# Nanobody substitutions against glutaredoxin-2

The target is mitochondrial glutaredoxin-2 from Neoptera.

Target sequence: MKLFNLITQLSLLLTIWLSTQTVGACVSAKAANYVRRMITKDRVVIFSKTYCYYSDLAKEQFNKLNVPFVAIELDEREDGRVIQSILEEMTGSSTVPRVYIDGEFIGGGTDVFKLNKSGKLKEMLHIQK

Starting nanobody, numbered sequentially along the chain: QVQLVESGGGLVQPGGSLRLSCAASGFTFSESMMTWVRQAPGKGPEWIADIFQSDPKYRDDSTKGRFTISRDNAKNTLYLQMTSLKPEDTALYYCTALAPGPVPGARSKKYRGPGTQVTVSS

Co-folded model of the target and the binder:
């Protein structure tokens, strides 16, 4: 076995690996920019999936307060997995829902329910009783 | 087939008490958030209390002081205990359910019962 052929194969594998890392970083940057734009564009933004019960639980809390929200359904997007990965980096979990109010992460579905139970959700939304 | 059937309403004097029941079937009751809603004549619907798992939530402190929501998962029944009733509590009371889909990946569904009338009058 010739040493030159081994070095050539290792060099090719390294080149492929480096190219893969560069493409992944570019796709992640696009998804991160999208998430930043969406959470600042509307007051209440919910990253969810259409069939997720806890996403619907969160949505129901805002419905009961008559507060509009924007839902971003990750299961209906081709880049949904990448967005979910960005949200994991930002929030510490890949679960849905990921709920934002005024650009701030406030939790998942059960967190929103508990915040509404305690009255803190109304305070975050600046709703007078 | 899903059913929500309320009972326990009726005519009661001011200061009286009533216990409403909502019998449920056809969905996974124990996994569902259950809600009591009332609608007075000429008014929009007003949610009163809900319960998810063992965590109740009330519309406000006034409601919490007079009304108690509870559930019995073994009987698939939701309850609303009402005390110190006032004429302004007169309304149609109905339950709703936010239920998970029957199989994994199926969408959640909302169900509503026909309601039971509560009339508080001297």
């Amino acid at each position: 076995m010739k040493l030159f052929n081994l070095i050539t194969q290792l060099s090719l594998l390294l080149t492929i690996w480096l190219s893969t890392q560069t493409v992944g970083a570019c796709v992640s940057a696009k998804a991160a920019n999208y998430v930043r734009r969406m959470i600042t564009k509307d007051r209440v933004v919910i990253f969810s999936k259409t069939y997720c019960y806890y996403s619907d639980l969160a949505k129901e809390q805002f419905n009961k307060l008559n507060v509009p929200f924007v839902a971003i359904e990750l299961d209906e997007r081709e880049d949904g997995r990448v967005i979910q990965s960005i949200l994991e980096e930002m929030t510490g979990s890949s679960t849905v829902p990921r709920v934002y109010i005024d650009g701030e992460f406030i939790g998942g579905g059960t967190d929103v329910f508990k915040l509404n139970k305690s009255g803190k959700l109304k305070e975050m939304l600046h709703i007078q009783k | 087939q899903v059913q929500l059937v309320e009972s326990g309403g009726g005519l009661v004097q001011p200061g009286g008490s009533l216990r409403l029941s909502c019998a449920a079937s056809g969905f996974t009751f124990s996994e569902s958030m259950m809600t009591w809603v009332r609608q007075a004549p000429g008014k929009g619907p007003e949610w009163i209390a809900d319960i998810f798992q063992s965590d109740p939530k009330y519309r406000d402190d006034s409601t919490k002081g007079r009304f108690t929501i509870s559930r019995d998962n073994a009987k698939n029944t939701l309850y609303l205990q009402m005390t110190s009733l006032k004429p302004e509590d007169t309304a149609l009371y109905y339950c709703t359910a936010l239920a998970p889909g029957p199989v994994p990946g199926a969408r959640s569904k909302k169900y509503r019962g026909p309601g039971t009338q509560v009339t508080v009058s001297s």

All structures and binding outcomes here are computed predictions, not measurements.

## L to R at position 98

Does L to R at position 98 disrupt the binder's association with the target?

Result: Yes, predicted association is severely disrupted. In the binder's CDR3 loop, L98 rests against target Y53 and D56 and makes a backbone hydrogen bond to that tyrosine. The arginine variant cannot be placed reliably, so a long, charged side chain may fit poorly here. The starting design remains the template, the best design so far, on which each variant is built.

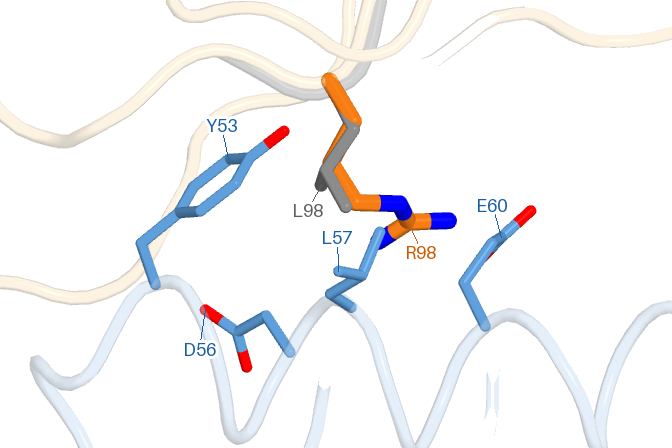
L to R at position 98 beside target Y53, D56, L57 and E60, with the old side chain gray, the new one orange and target residues blue. Dashes in these pictures mark polar contacts in a single prediction; the discussion ignores those that don't recur across predictions.

## M to W at position 33

How is binding affected by M to W at position 33?

Result: Very negatively, in the prediction. M33, in CDR1, lies against target L57, E60 and F113. Tryptophan leaves the binding arrangement uncertain, perhaps because its double ring is too bulky for this space. The template stays.

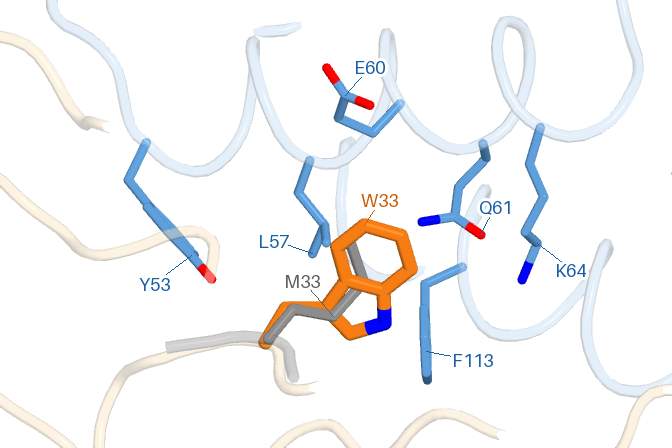
M to W at position 33, with target Y53, L57, E60, Q61, K64 and F113.

## M to Y at position 33

Does M to Y at position 33 give the target a stronger partner than the template?

Result: Yes, a stronger predicted partner. Tyrosine keeps methionine's packing and its backbone hydrogen bond to target Y53, and adds hydrogen bonds to target Q61 and K64. A ring tipped with a hydroxyl seems to suit this hydrophobic patch with its polar rim. This variant becomes the template.

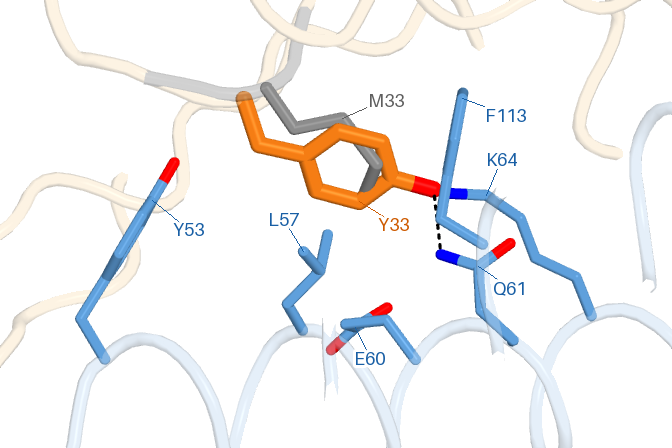
M to Y at position 33, with target Y53, L57, E60, Q61, K64 and F113.

## P to S at position 56

Does P to S at position 56 disrupt association?

Result: No, predicted association is promoted. In CDR2, proline's backbone hydrogen bond to target K117 disappears, and serine has no lasting contact. However, binder D50 gains a salt bridge and a backbone hydrogen bond to that lysine, and binder Y58 settles against it. Removing a rigid proline may let the loop rearrange, outweighing hydrogen bonds lost elsewhere. S56 is carried forward.

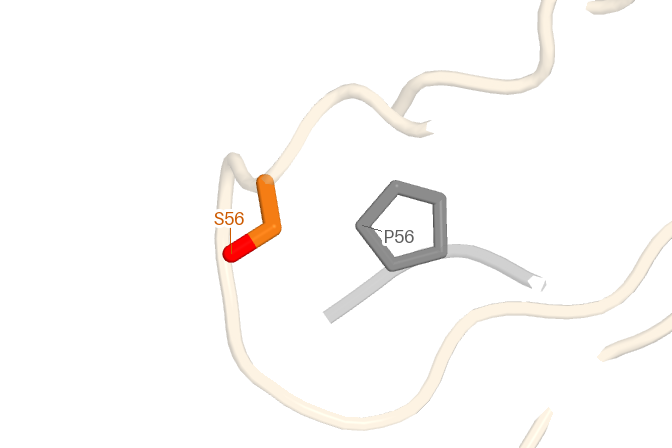
P to S at position 56, with no target residue close enough to draw.

## E to L at position 31, I to V at 51, Y to R at 58, S to I at 108

How is binding affected by these four substitutions?

Result: Negatively, as modelled. Binder I108 trades serine's hydrogen bond to target D56 for broader contact with target T50, Y51, C52, Y53 and D56. Binder L31 gains a backbone hydrogen bond, while V51 has no stable contact. Binder R58 brings positive charge near target K64, a possible penalty that this variant cannot isolate. The template stays.

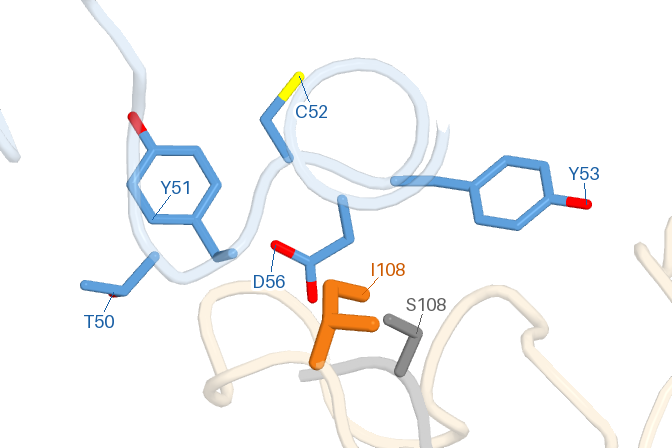
S to I at position 108, with target T50, Y51, C52, Y53 and D56.

## G to D at position 105

Does G to D at position 105 make a stronger partner than the template?

Result: No, a far weaker one is predicted. This CDR3 glycine only grazes target Y51. Aspartate lies against that tyrosine, but binder D50 loses its salt bridges to target K64 and K117. A carboxylate may be poorly suited beside the aromatic ring. The substitution is dropped.

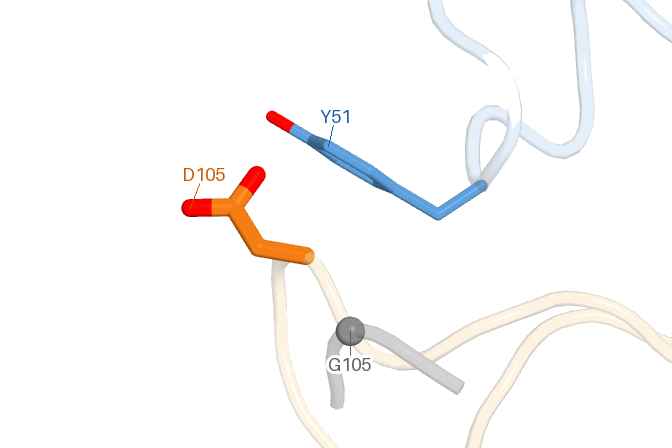
G to D at position 105, with target Y51.

## S to G at position 54

Does S to G at position 54 disrupt association?

Result: Yes, predicted association is disrupted. Neither residue holds a target contact from this CDR2 position. Target K117 shifts from binder D50 and Y58 to binder D55, suggesting an indirect effect of glycine's flexibility. The template stays.

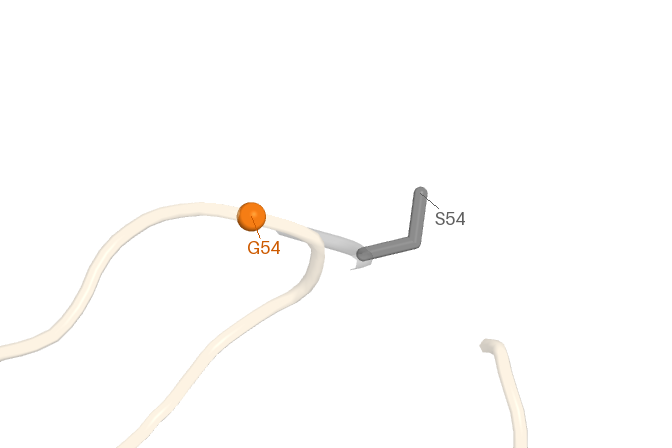
S to G at position 54, with no target residue close enough to draw.

## Y to I at position 33

How is binding affected by Y to I at position 33?

Result: Very negatively, in the prediction. The binder docks differently, with isoleucine against target T40 and D102 in place of tyrosine's patch around target L57 and F113. A short, branched side chain probably cannot fill the original site. The template keeps Y33.

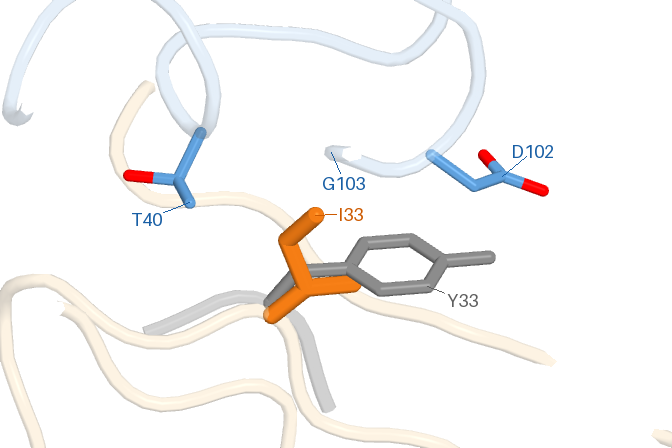
Y to I at position 33, with target T40, D102 and G103.

## Y to M at position 33, S to G at 54, V to E at 103, G to R at 105

Do these substitutions give the target a stronger partner?

Result: No, a weaker predicted one. Binder R105 packs against target Y51 and hydrogen-bonds to it, but binder M33 lacks tyrosine's bond to target Q61. Binder G54 and E103 have no lasting contacts. Reversing the earlier gain at 33 plausibly contributes, as may the glycine. The template stays.

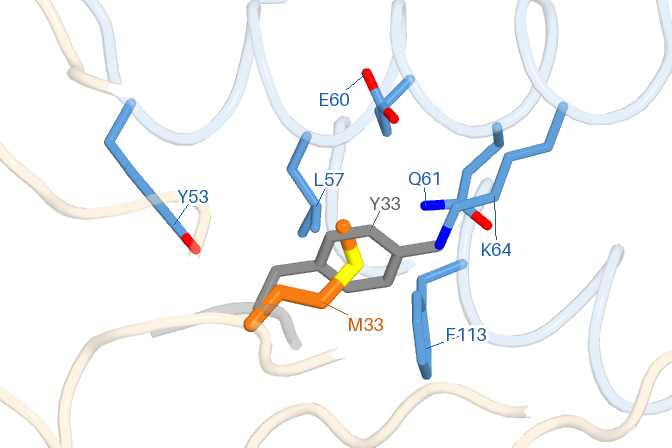
Y to M at position 33, with target Y53, L57, E60, Q61, K64 and F113.

## Y to M at position 33, K to P at 57, V to S at 103, A to S at 106

Does this combination disrupt association?

Result: Yes, modelled association is disrupted. Methionine again gives up the hydrogen bond to target Q61. Before and after, binder positions 57 and 103 lack stable contacts and 106 only brushes target Y51. Position 33 is a likely contributor, though the effects cannot be separated. None is carried forward.

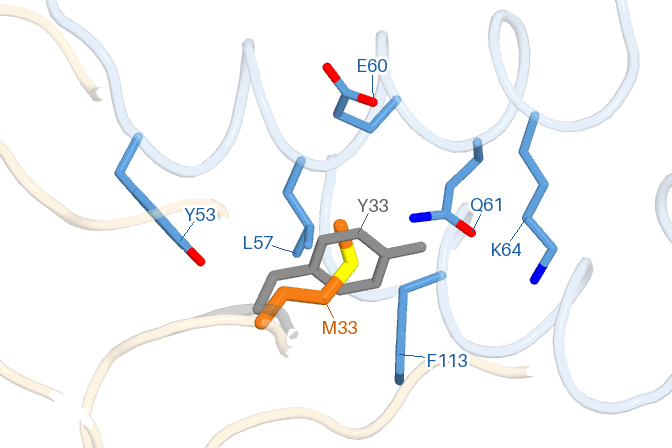
Y to M at position 33, with target Y53, L57, E60, Q61, K64 and F113.

## F to V at position 52

How is binding affected by F to V at position 52?

Result: Very negatively, as computed. The ring of F52, in CDR2, spans target Y53, Y54, L57 and F113. Valine reaches only the last two, suggesting that this largely aromatic surface needs a broad hydrophobic partner. The template keeps F52.

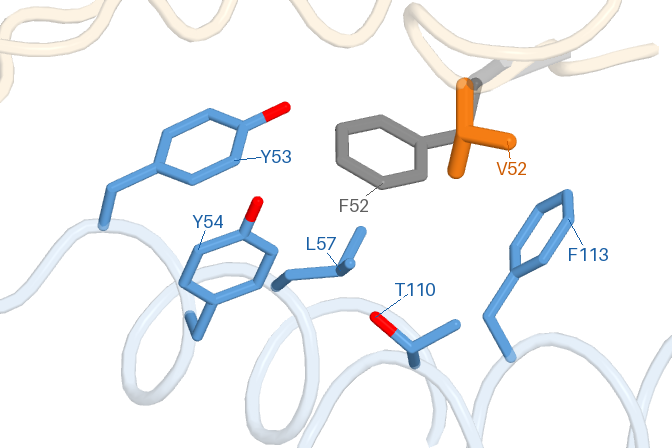
F to V at position 52, with target Y53, Y54, L57, T110 and F113.

## E to S at position 31, L to V at 98, P to R at 100, G to F at 105

Does this variant give the target a stronger partner?

Result: No, a much weaker one is predicted. Binder L98 and P100 both lean on target Y53, and their replacements leave it: valine meets target D56 and E60, and arginine meets target Y51. Binder S31 and F105 offer little contact. Uncovering target Y53 may explain the loss, but no single substitution can be blamed. The template stays.

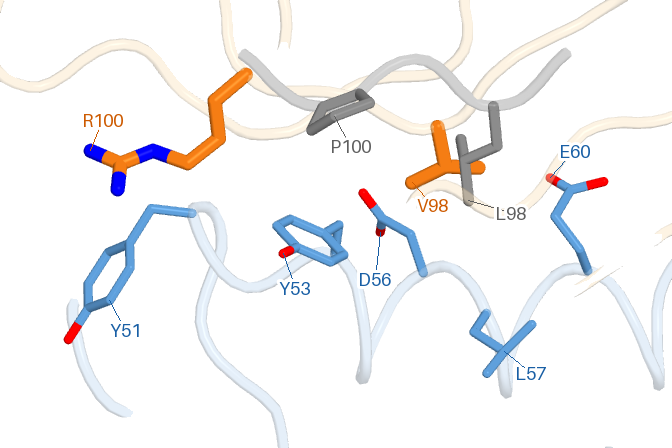
L to V at position 98 and P to R at position 100, with target Y51, Y53, D56, L57 and E60.

## G to M at position 105

Does G to M at position 105 disrupt association?

Result: No, predicted association is essentially unaffected. Methionine adds contact with target Y51 without a clear benefit. There appears to be room here, which points to charge more than size as aspartate's problem. The template keeps glycine.

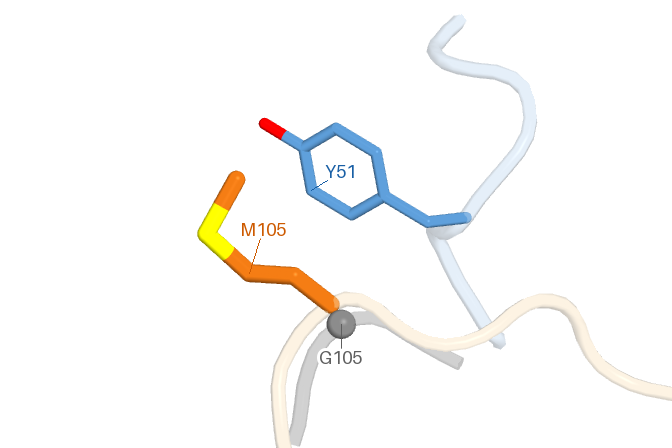
G to M at position 105, with target Y51.

## D to E at position 50

How is binding affected by D to E at position 50?

Result: Very negatively, in the prediction. In CDR2, glutamate retains the salt bridge to target K64 and touches target F113, but loses aspartate's links to target K117. Since the charge is unchanged, the extra length is the likely difficulty. The template stays.

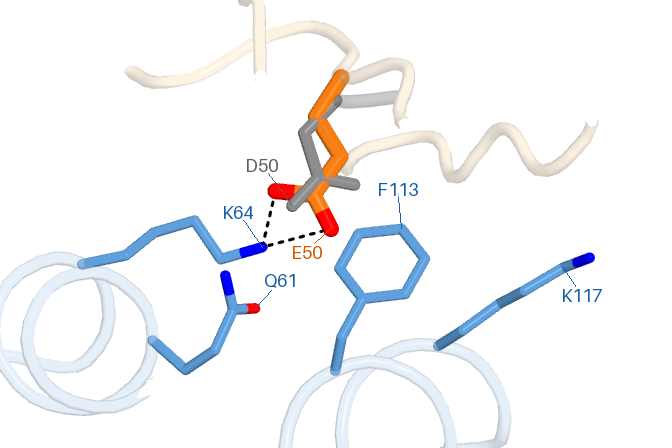
D to E at position 50, with target Q61, K64, F113 and K117.

## Y to M at position 33

Does Y to M at position 33 alone make a stronger partner?

Result: No, a weaker predicted one. Methionine still covers target L57, E60 and F113 but loses the hydrogen bond to target Q61. This isolated reversal supports a role for tyrosine's polar tip. The template keeps Y33.

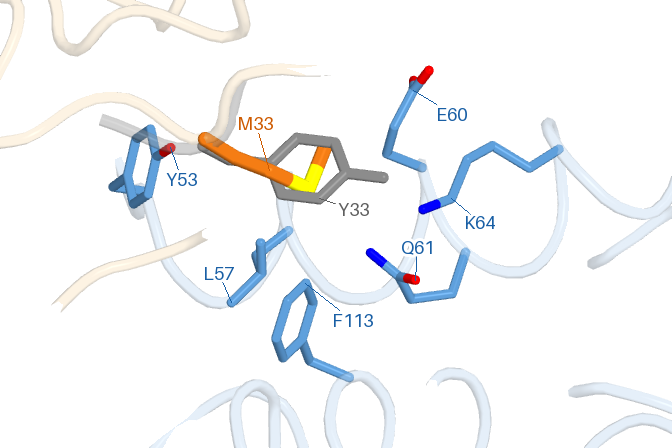
Y to M at position 33, with target Y53, L57, E60, Q61, K64 and F113.

## F to Y at position 52

Does F to Y at position 52 disrupt association?

Result: Yes, predicted association is disrupted. Tyrosine stays against target Y53, L57 and F113 but leaves target Y54. Its hydroxyl finds no hydrogen bond on the target, so it may shed water without compensation. The substitution is dropped.

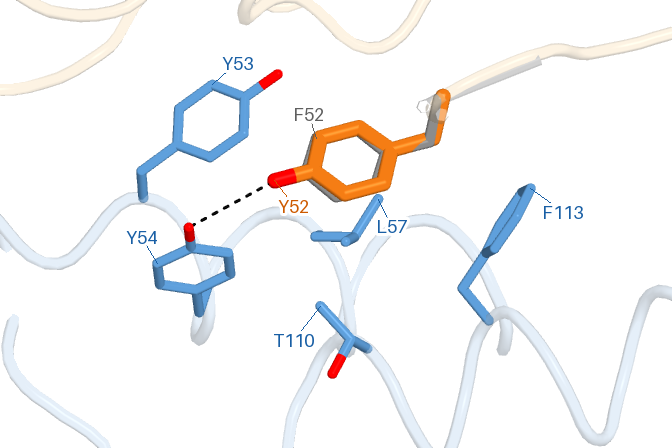
F to Y at position 52, with target Y53, Y54, L57, T110 and F113.

## D to N at position 50, S to G at 54, K to I at 57, G to R at 105

How is binding affected by these four substitutions?

Result: Positively, as modelled. Binder I57 nestles against target F113, N116 and K117, where the template's lysine had no stable contact. Binder R105 adds packing and a hydrogen bond to target Y51. Binder N50 gives up the salt bridges to target K64 and K117, and binder G54 has no lasting contact.

The new packing may compensate for the lost charge pairs, although no substitution can take the credit alone. All four enter the template.

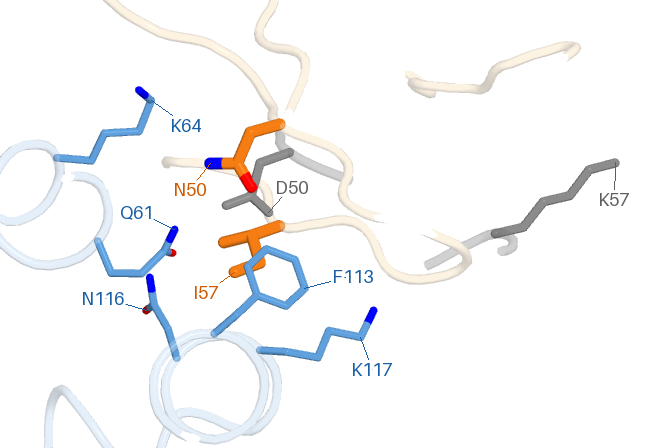
D to N at position 50 and K to I at position 57, with target Q61, K64, F113, N116 and K117.

## D to W at position 55

Does D to W at position 55 give the target a stronger partner?

Result: No, a weaker one is expected. In CDR2, tryptophan keeps aspartate's contact with target F113 and reaches target K114, while binder L98 loses its backbone hydrogen bond to target Y53. Removing negative charge near the target's lysines may cost more than the bulk returns. The template stays.

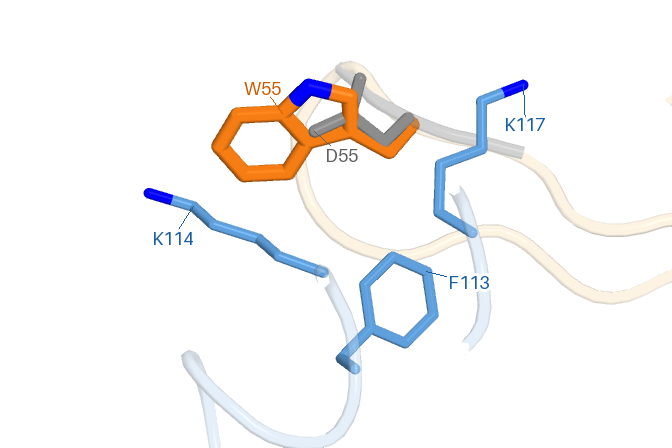
D to W at position 55, with target F113, K114 and K117.

## The overall best design

The best design carries Y33, N50, G54, S56, I57 and R105. It is predicted to bind far better than the starting nanobody, and its interface is modelled with confidence.

Final sequence: QVQLVESGGGLVQPGGSLRLSCAASGFTFSESYMTWVRQAPGKGPEWIANIFQGDSIYRDDSTKGRFTISRDNAKNTLYLQMTSLKPEDTALYYCTALAPGPVPRARSKKYRGPGTQVTVSS

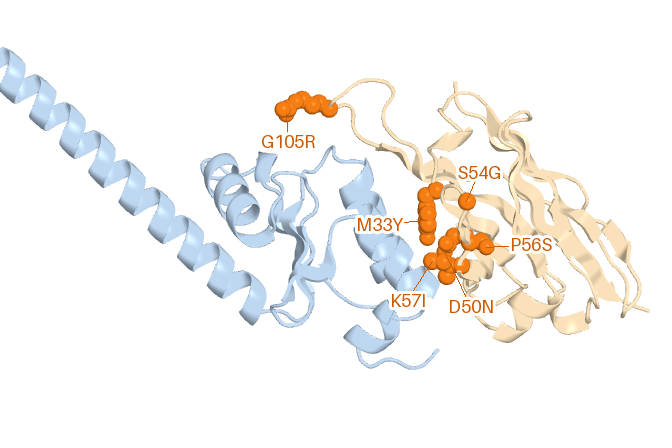
The final complex, with the target pale blue, the binder pale orange and side chains that differ from the start as orange spheres.

## What this target wants from a binder

The predictions favor two aromatic binder residues over target L57 and F113: tyrosine at 33, where the patch has a polar rim, and phenylalanine at 52, where a hydroxyl is unhelpful. They also favor keeping binder L98, and probably P100, against target Y53.

Around this core, they favor serine over proline at binder position 56, and hydrophobic I57 with hydrogen-bonding R105 as part of a set that includes N50 and G54. Salt bridges from position 50 appear dispensable in that setting.

The predictions argue most strongly against tryptophan or isoleucine at binder position 33, glutamate at 50, valine at 52, arginine at 98 and aspartate at 105. Tryptophan at 55 and glycine at 54 on its own are also disfavored. Added contact alone does not ensure better predicted binding, so preserve the core packing and match size and charge at its edges.